The site on this VapC family toxin, from a Rhizobium type II toxin-antitoxin system, posed a problem of mixed chemistry. A binder had to cover a patch of aliphatic side chains, satisfy exposed backbone at the end of a helix, and accommodate a rim carrying both acids and arginines. Every verdict on binding here came from a prediction, and the structures too were computed rather than measured.

The target sequence was: MKILLDTPVLLWVAADSVELDEPARRLILDDGNDLYFSAASIWEIGLRGASSFDGPPVDVRMLRRGLLDAGYREVPLRSEHAMAVGDFEDLPVDSFARLLLAQARYEGLLLMTAKPGLIAQKAGILPI

The starting minibinder, 73 residues long, was: MSEFSEESKKYIRRLARELNGFYSPPFFGLLLFFLFRYAKKNGYKNVEELLSNREDVKKVLKKFRRRMEEAAA

The predicted pose of the binder on its target:
Amino acid sequence: MKILLDTPVLLWVAADSVELDEPARRLILDDGNDLYFSAASIWEIGLRGASSFDGPPVDVRMLRRGLLDAGYREVPLRSEHAMAVGDFEDLPVDSFARLLLAQARYEGLLLMTAKPGLIAQKAGILPI
Amino acid sequence: MSEFSEESKKYIRRLARELNGFYSPPFFGLLLFFLFRYAKKNGYKNVEELLSNREDVKKVLKKFRRRMEEAAA
């Protein structure tokens, strides 16, 4: 599977957080899966701070380097992603979550998320 | 296939602190992935086999620290 992690999940994985449940850990450790992170998540963390996700301060340069070295693939932000956000304007989720969903749909990735508003979508979602 | 045991995680945390005074809780999961990939690339049967080779573990920990510090420079 090709799996895009949303921003909270990305931070949980980076820290080996207990918030990451056992089924999600198995998917992430399975080398048959391709793991992705978005440049939009790097921006969200840099803009809002990791404390917005109940985490300690995080240097986004270190985070990005560690993810790439761990074998994660980066999804750059493209205009096609931004244009696709309009398909999700009615979802009860924040703008960053809508953008990540739009990126996942456009790029053919499964979005791993714990956000109830995204889980309700079902299609293309890996709920955790 | 099993994850790192809690004993293995405790051992890795101790080595990371002792080796260079480096300990980074927000990136500990990425360190575990880095070790896991090293074990696979270097012909270890599993991570536990890698962890029994103290010299290789030290090498991986030092490389991880260096790459993280260089990224932040």
């Amino acid at each position: 599977m090709k799996i895009l992690l949303d921003t909270p999940v990305l931070l949980w994985v980076a820290a080996d957080s207990v918030e990451l449940d056992e089924p999600a850990r198995r998917l992430i450790l399975d080398d048959g899966n391709d793991l992705y992170f978005s440049a939009a998540s790097i921006w969200e963390i840099g803009l809002r701070g990791a404390s917005s996700f109940d985490g300690p301060p995080v240097d986004v340069r270190m985070l990005r380097r560690g993810l790439l070295d761990a074998g994660y693939r980066e999804v750059p932000l493209r205009s096609e992603h931004a244009m696709a956000v309009g398909d999700f304007e009615d979802l009860p989720v924040d703008s960053f979550a809508r953008l990540l969903l739009a990126q996942a749909r456009y790029e053919g990735l499964l979005l791993m998320t714990a956000k109830p508003g995204l889980i309700a979508q079902k299609a293309g979602i890996l709920p955790i | 296939m099993s994850e790192f045991s809690e004993e293995s995680k405790k051992y890795i945390r101790r080595l990371a602190r002792e080796l260079n005074g480096f300990y980074s809780p927000p990136f500990f999961g990425l360190l575990l992935f880095f070790l896991f990939r090293y074990a696979k690339k270097n012909g270890y049967k599993n991570v536990e086999e890698l962890l029994s080779n103290r010299e290789d573990v030290k090498k991986v920990l030092k490389k991880f620290r260096r790459r993280m510090e260089e990224a932040a420079a």

In the starting model, binder F28, G29 and L30, at the head of helix 2, made backbone hydrogen bonds with target A14. The preceding loop laid P26 and F27 around target V58, while helix 4 covered target M62 and R65. Salt bridges joined binder K9, K40 and R67 to target D16, D31 and D69, respectively. Each design was compared with the parent sequence, meaning the best one found up to that point.

The first design, F28Y/A71T, was predicted to come out far behind the parent sequence. Binder F28 had bonded to target A14 through its backbone, and A71 in helix 4 had rested against target R65. The variant could not be placed reliably, so there were no new contacts to read. Tyrosine adds a hydroxyl that needs a partner, and threonine's branched side chain suits a helix less well than alanine, so either swap could have been responsible.

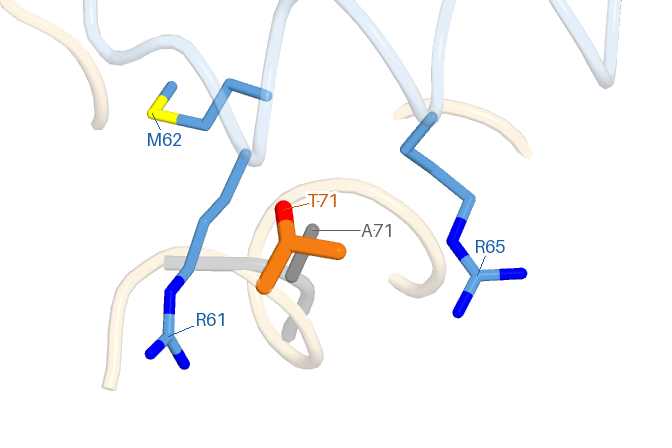
The A71T swap near target R61, M62 and R65, with the old side chain in gray, the new one in orange and target residues in blue. In every panel, a dashed line is a polar contact in that particular model; only those that persist from model to model count as bonds in the text.

When the binder took on L30T/R37T, its modelled engagement was severely impaired. Binder L30 had nestled among target A14, G66 and L67, and R37, further along helix 2, had lain across target A70 and G71. No dependable binding mode emerged. Threonine is shorter than either residue and may have left both patches uncovered, though the two effects could not be separated.

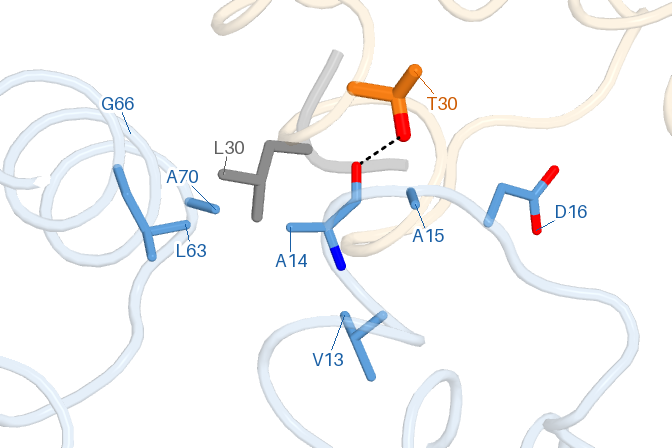
The L30T swap among target residues including A14, L63, G66 and A70.

Against the target, F28Y/A73E performed far worse in the prediction than the parent sequence. Binder A73, the terminal residue, had only grazed target R61, whereas F28 belonged to the backbone bonding at target A14. A glutamate near an arginine might have seemed attractive, but the complex had no trustworthy geometry. A second loss involving F28Y cast suspicion on the tyrosine without isolating it.

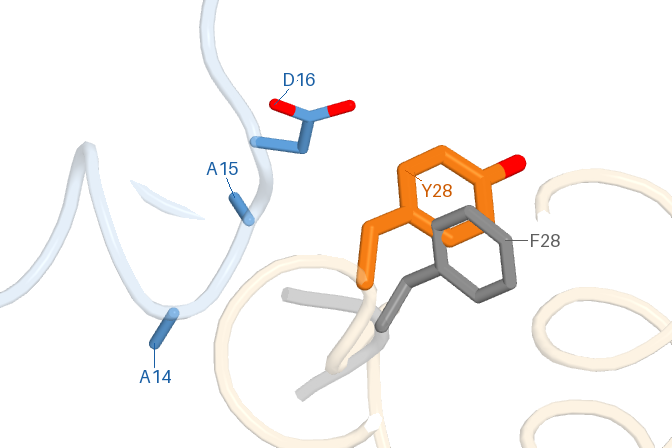
The F28Y swap beside target A14, A15 and D16.

The P26M/F33Y design lost heavily to the parent sequence on predicted affinity. Binder P26 had touched target P56 and V58 and shared a backbone hydrogen bond with target A15, while binder F33 had sat against target V13, I28, L29 and A70. Where the new side chains would lie remained uncertain. Removing the proline may have loosened the loop, or the longer tyrosine may have fitted poorly.

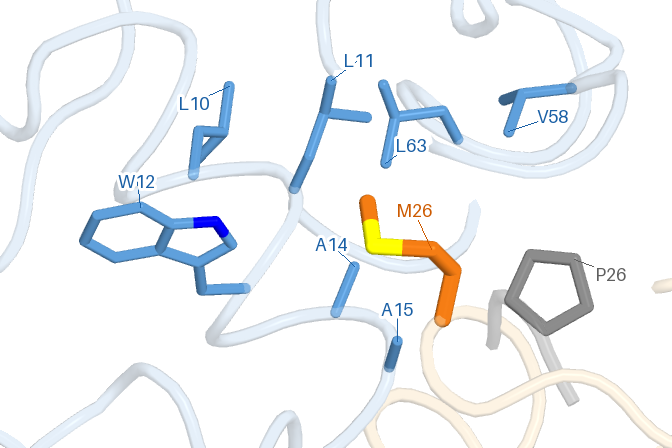
The P26M swap, laid onto the parent's pose, near target W12, A15 and V58.

With G29N/F33I, computed affinity sank far below that of the parent sequence. Binder G29 had approached target A14 backbone to backbone, leaving what was probably little room for an asparagine. Isoleucine, meanwhile, put a beta-branched residue into helix 2 where the ring had met target I28 and L29. Both explanations remained inferences, since the model settled on no convincing arrangement.

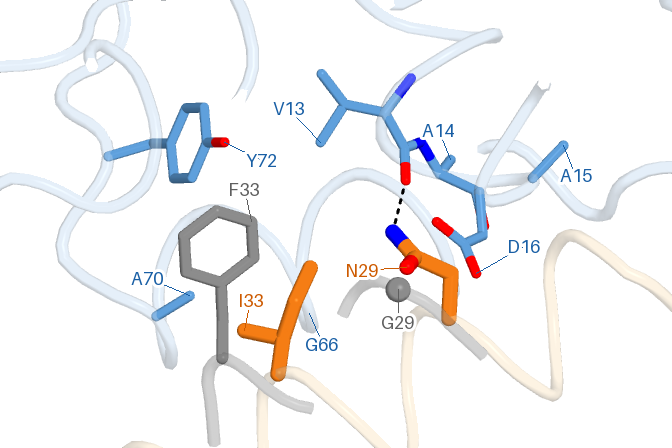
The F33I and G29N swaps with target V13, A14, A70 and Y72 among the residues drawn.

If tested, P25F/K40V was expected to trail the parent sequence by a wide margin. Binder P25 had only brushed target A15, but K40 had formed a salt bridge with target D31. Valine could not supply that charge, and phenylalanine would have removed a constraint on the loop. The variant's placement was too uncertain to show which mattered more.

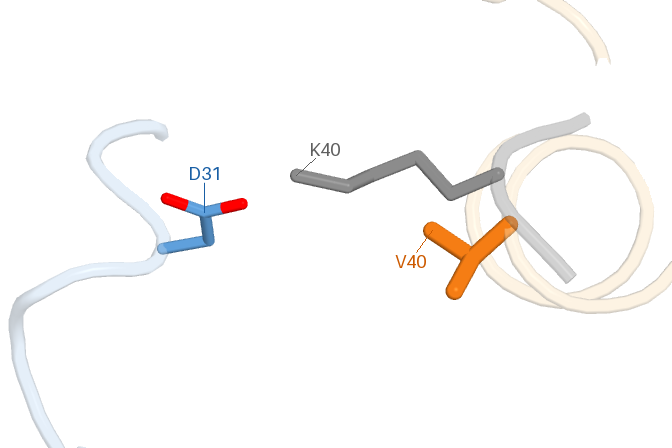
The K40V swap, laid onto the parent's pose, opposite target D31.

Once the binder took on E3H/M68L, its predicted engagement was enhanced. Binder E3 had touched target L29 while sitting close to the like charge of target E22, and histidine kept the contact without the repulsion. In helix 4, L68 still met target M62 but gave up methionine's contact with target G66. Binder F33 also lost touch with target V13. Since packing had not grown, charge relief was a plausible source of the gain, although leucine could have helped by steadying the helix. Both swaps were carried forward into the new parent sequence.

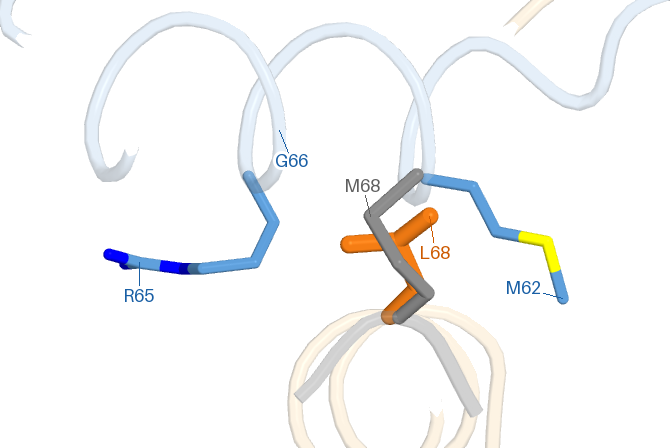
The M68L swap beside target M62, R65 and G66.

The M1F/A72D design fared far worse in the model than this new parent sequence. Binder M1 had made only glancing contact with target L29, while A72 had leaned on target M62 and hydrogen bonded through its backbone to target R61. No reliable complex was obtained. Aspartate may have been unwelcome beside the target's nonpolar M62 and acidic D59, but a cost from the terminal phenylalanine could not be excluded.

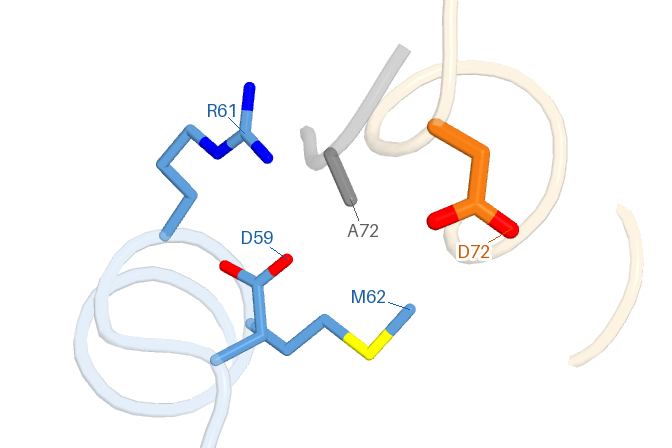
The A72D swap, laid onto the parent's pose, near target D59, R61 and M62.

Against the parent sequence, P25Y/L30I lost by a large margin on computed affinity. Binder I30 kept leucine's backbone bond to target A14 and its contacts with target A14, G66 and L67. The visible damage lay in the loop: Y25 skimmed target P56 instead of A15, and neighbouring binder P26 lost both its hydrogen bond to target A15 and its contact with target V58. A new contact between binder F36 and target L29 did not compensate. This suggested that P25 helped shape the loop, though isoleucine may have carried a cost of its own.

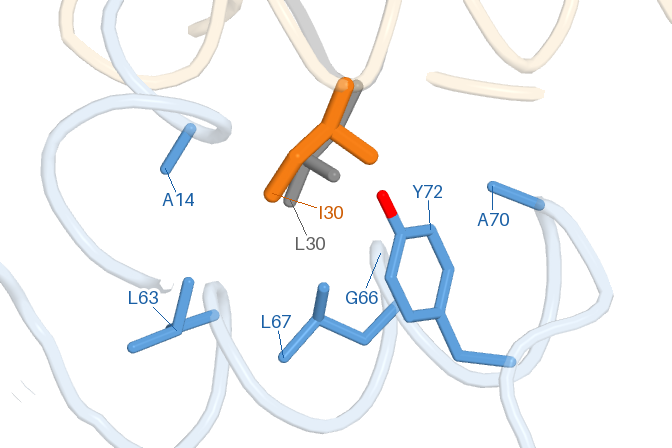
The L30I swap surrounded by target A14, L63, G66, L67, A70 and Y72.

The predicted affinity of F28Y/L30V fell far beneath that of the parent sequence. Both binder positions had hydrogen bonded to the backbone of target A14, and the variant could not be positioned with any assurance. Valine would have reached less far toward target G66 and L67 than leucine. F28Y had now appeared in three large losses, always with a different companion.

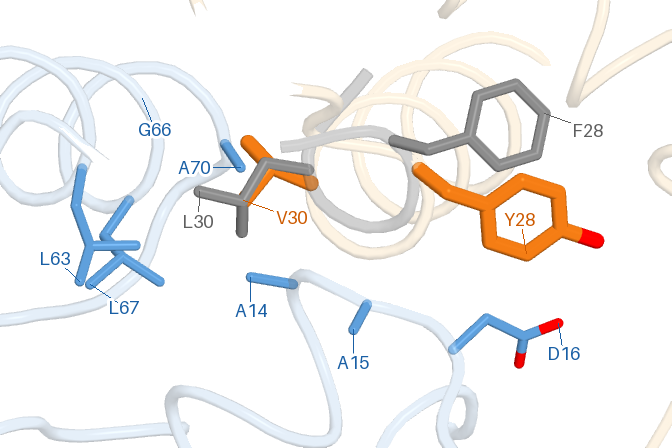
The L30V and F28Y swaps near target A14, A15, G66 and L67.

Put to the test, L30M/K40N was expected to finish far behind the parent sequence. Methionine kept binder position 30 hydrophobic but offered target A14, G66 and L67 a longer, more flexible chain. Asparagine removed the charge that binder K40 had paired with target D31. Without a credible structure, a poorer fit and a missing salt bridge were both possible causes.

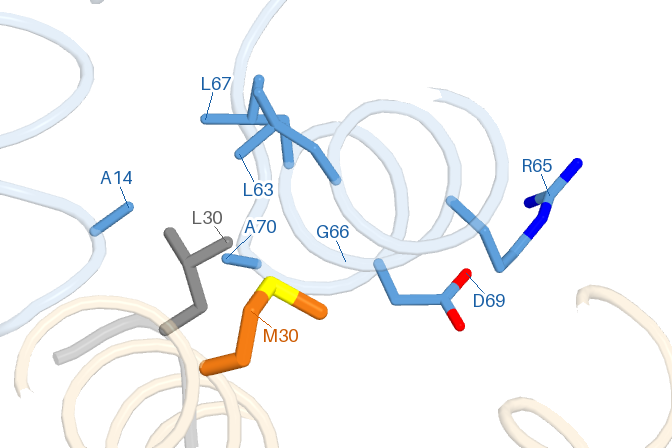
The L30M swap, laid onto the parent's pose, among target A14, G66, L67 and A70.

With K40R/A72K in the binder, modelled engagement was greatly weakened. Binder R40 retained the salt bridge to target D31 and added packing against it, while K72 preserved alanine's backbone bond to target R61 and its contact with target M62. The contacts did not explain the loss. A positive charge near target R61 might have been unfavorable, but that was conjecture.

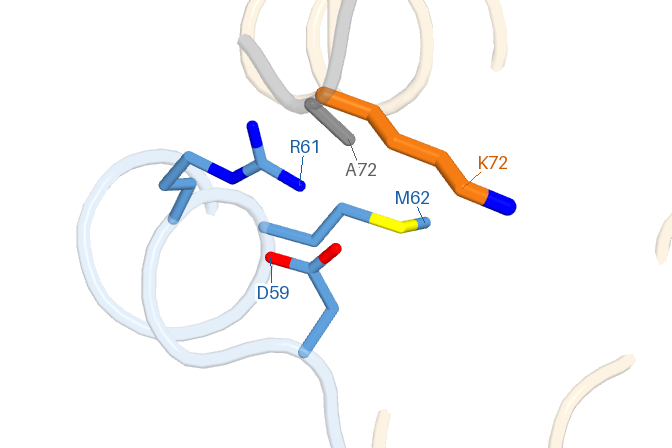
The A72K swap beside target D59, R61 and M62.

The H3E/F36L design performed much worse than the parent sequence in the calculation. Binder H3 had rested on target L29, F36 had scarcely reached target D31, and the variant found no well-defined position. Restoring glutamate presumably revived the repulsion from target E22. Yet the starting design had formed a modelled interface with that same glutamate, so F36 may have mattered more than its slight contact implied.

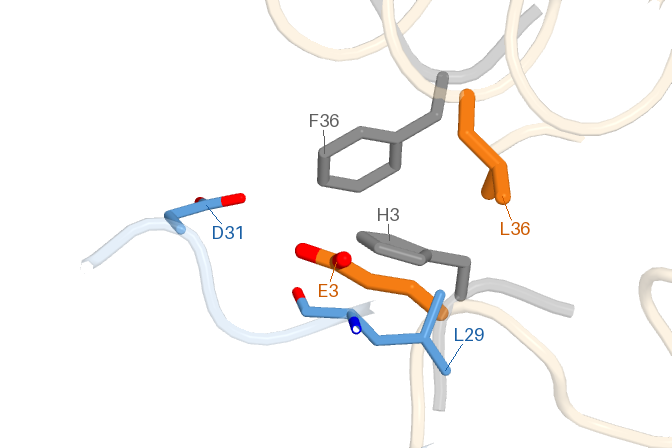
The H3E and F36L swaps, laid onto the parent's pose, with target L29 and D31.

Against the parent sequence, F27Y/F33Q won on predicted affinity. Binder Y27 stayed against target M62 and L63, and exchanged contact with target V58 for a hydrogen bond to the backbone of target D59. Binder Q33 gave up the ring's contacts with target I28, L29 and A70, and instead lay against target Y72 and hydrogen bonded to it. Each new polar group had thus found a partner, which probably offset the lost nonpolar contact. Neither swap could be credited alone, and both passed into the parent sequence.

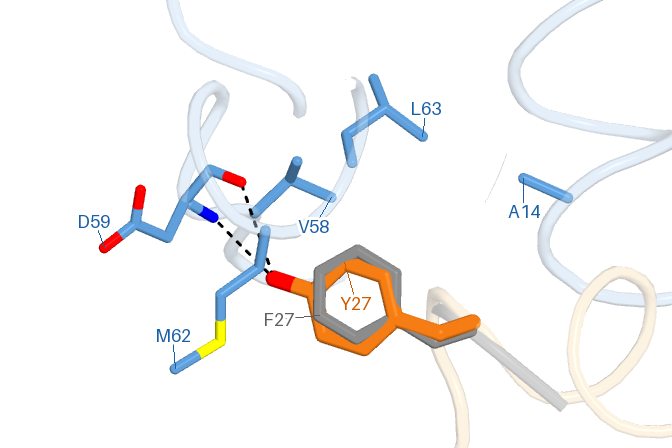
The F27Y swap with target A14, V58, D59, M62 and L63.

For M1T/A71W, computed affinity dropped below that of the updated parent sequence. In that parent, the backbone of binder M1 had hydrogen bonded to target E22, whereas T1 merely grazed target R26. Binder W71 lay against target R65 as alanine had, but binder L68 lost the contact it had by then made with that arginine. The bulky indole may have displaced a neighbour's packing, and the lost terminal bond may also have counted.

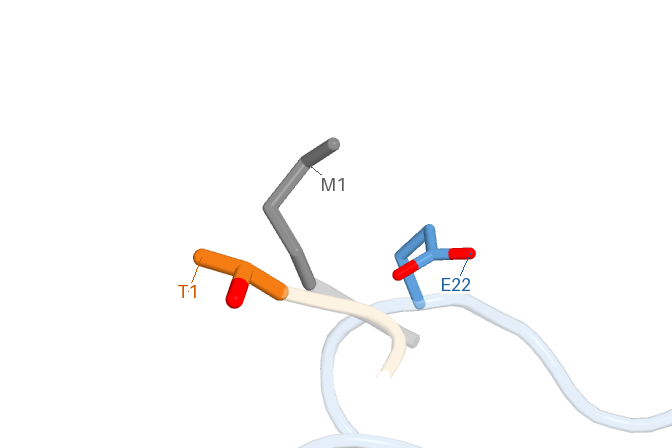
The M1T swap near target E22.

The H3F/R65G design was predicted to come out about level with the parent sequence. Binder F3 kept contact with target L29 but lacked the hydrogen bond that H3 had made to its backbone in this parent. The binder's own R65, in helix 4, had no steady contact with the target, and neither did the glycine. The histidine's bond therefore seemed dispensable, unless the two swaps offset each other. Neither was kept.

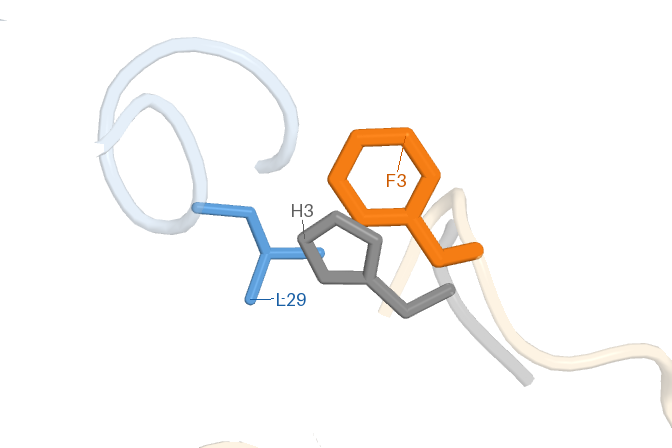
The H3F swap against target L29.

The best design overall carried E3H/F27Y/F33Q/M68L. It had a confidently modelled interface and was predicted to bind far better than the starting design.

Its sequence was: MSHFSEESKKYIRRLARELNGFYSPPYFGLLLQFLFRYAKKNGYKNVEELLSNREDVKKVLKKFRRRLEEAAA

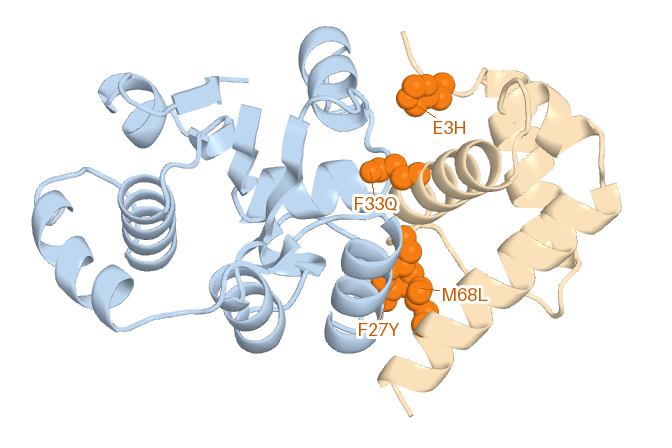
The whole final complex, with the target in pale blue, the binder in pale orange and the side chains that differ from the start as orange spheres.

Taken together, the predictions favored a binder that presented the backbone of positions 28 to 30 to target A14, with phenylalanine, glycine and leucine there and prolines at 25 and 26 in the preceding loop. They favored polar groups with a definite partner: a tyrosine at 27 that covered target M62 and L63 while reaching the backbone of D59, and a glutamine at 33 facing target Y72. In helix 4, the preferred combination was leucine at 68 and small residues at 71 and 72 against target M62 and R65. At the rim, the best design kept binder K9, K40 and R67 opposite target D16, D31 and D69, with an uncharged ring at position 3 on target L29.

The predictions argued against an acid near target E22, tyrosine at binder position 28, replacements for binder G29, L30 or the loop prolines, and charge or bulk at the end of helix 4. Designs that changed binder F36 or K40 also lost, even with arginine at 40. Because every swap came paired with another, these warnings were firmer for the combinations than for any single residue.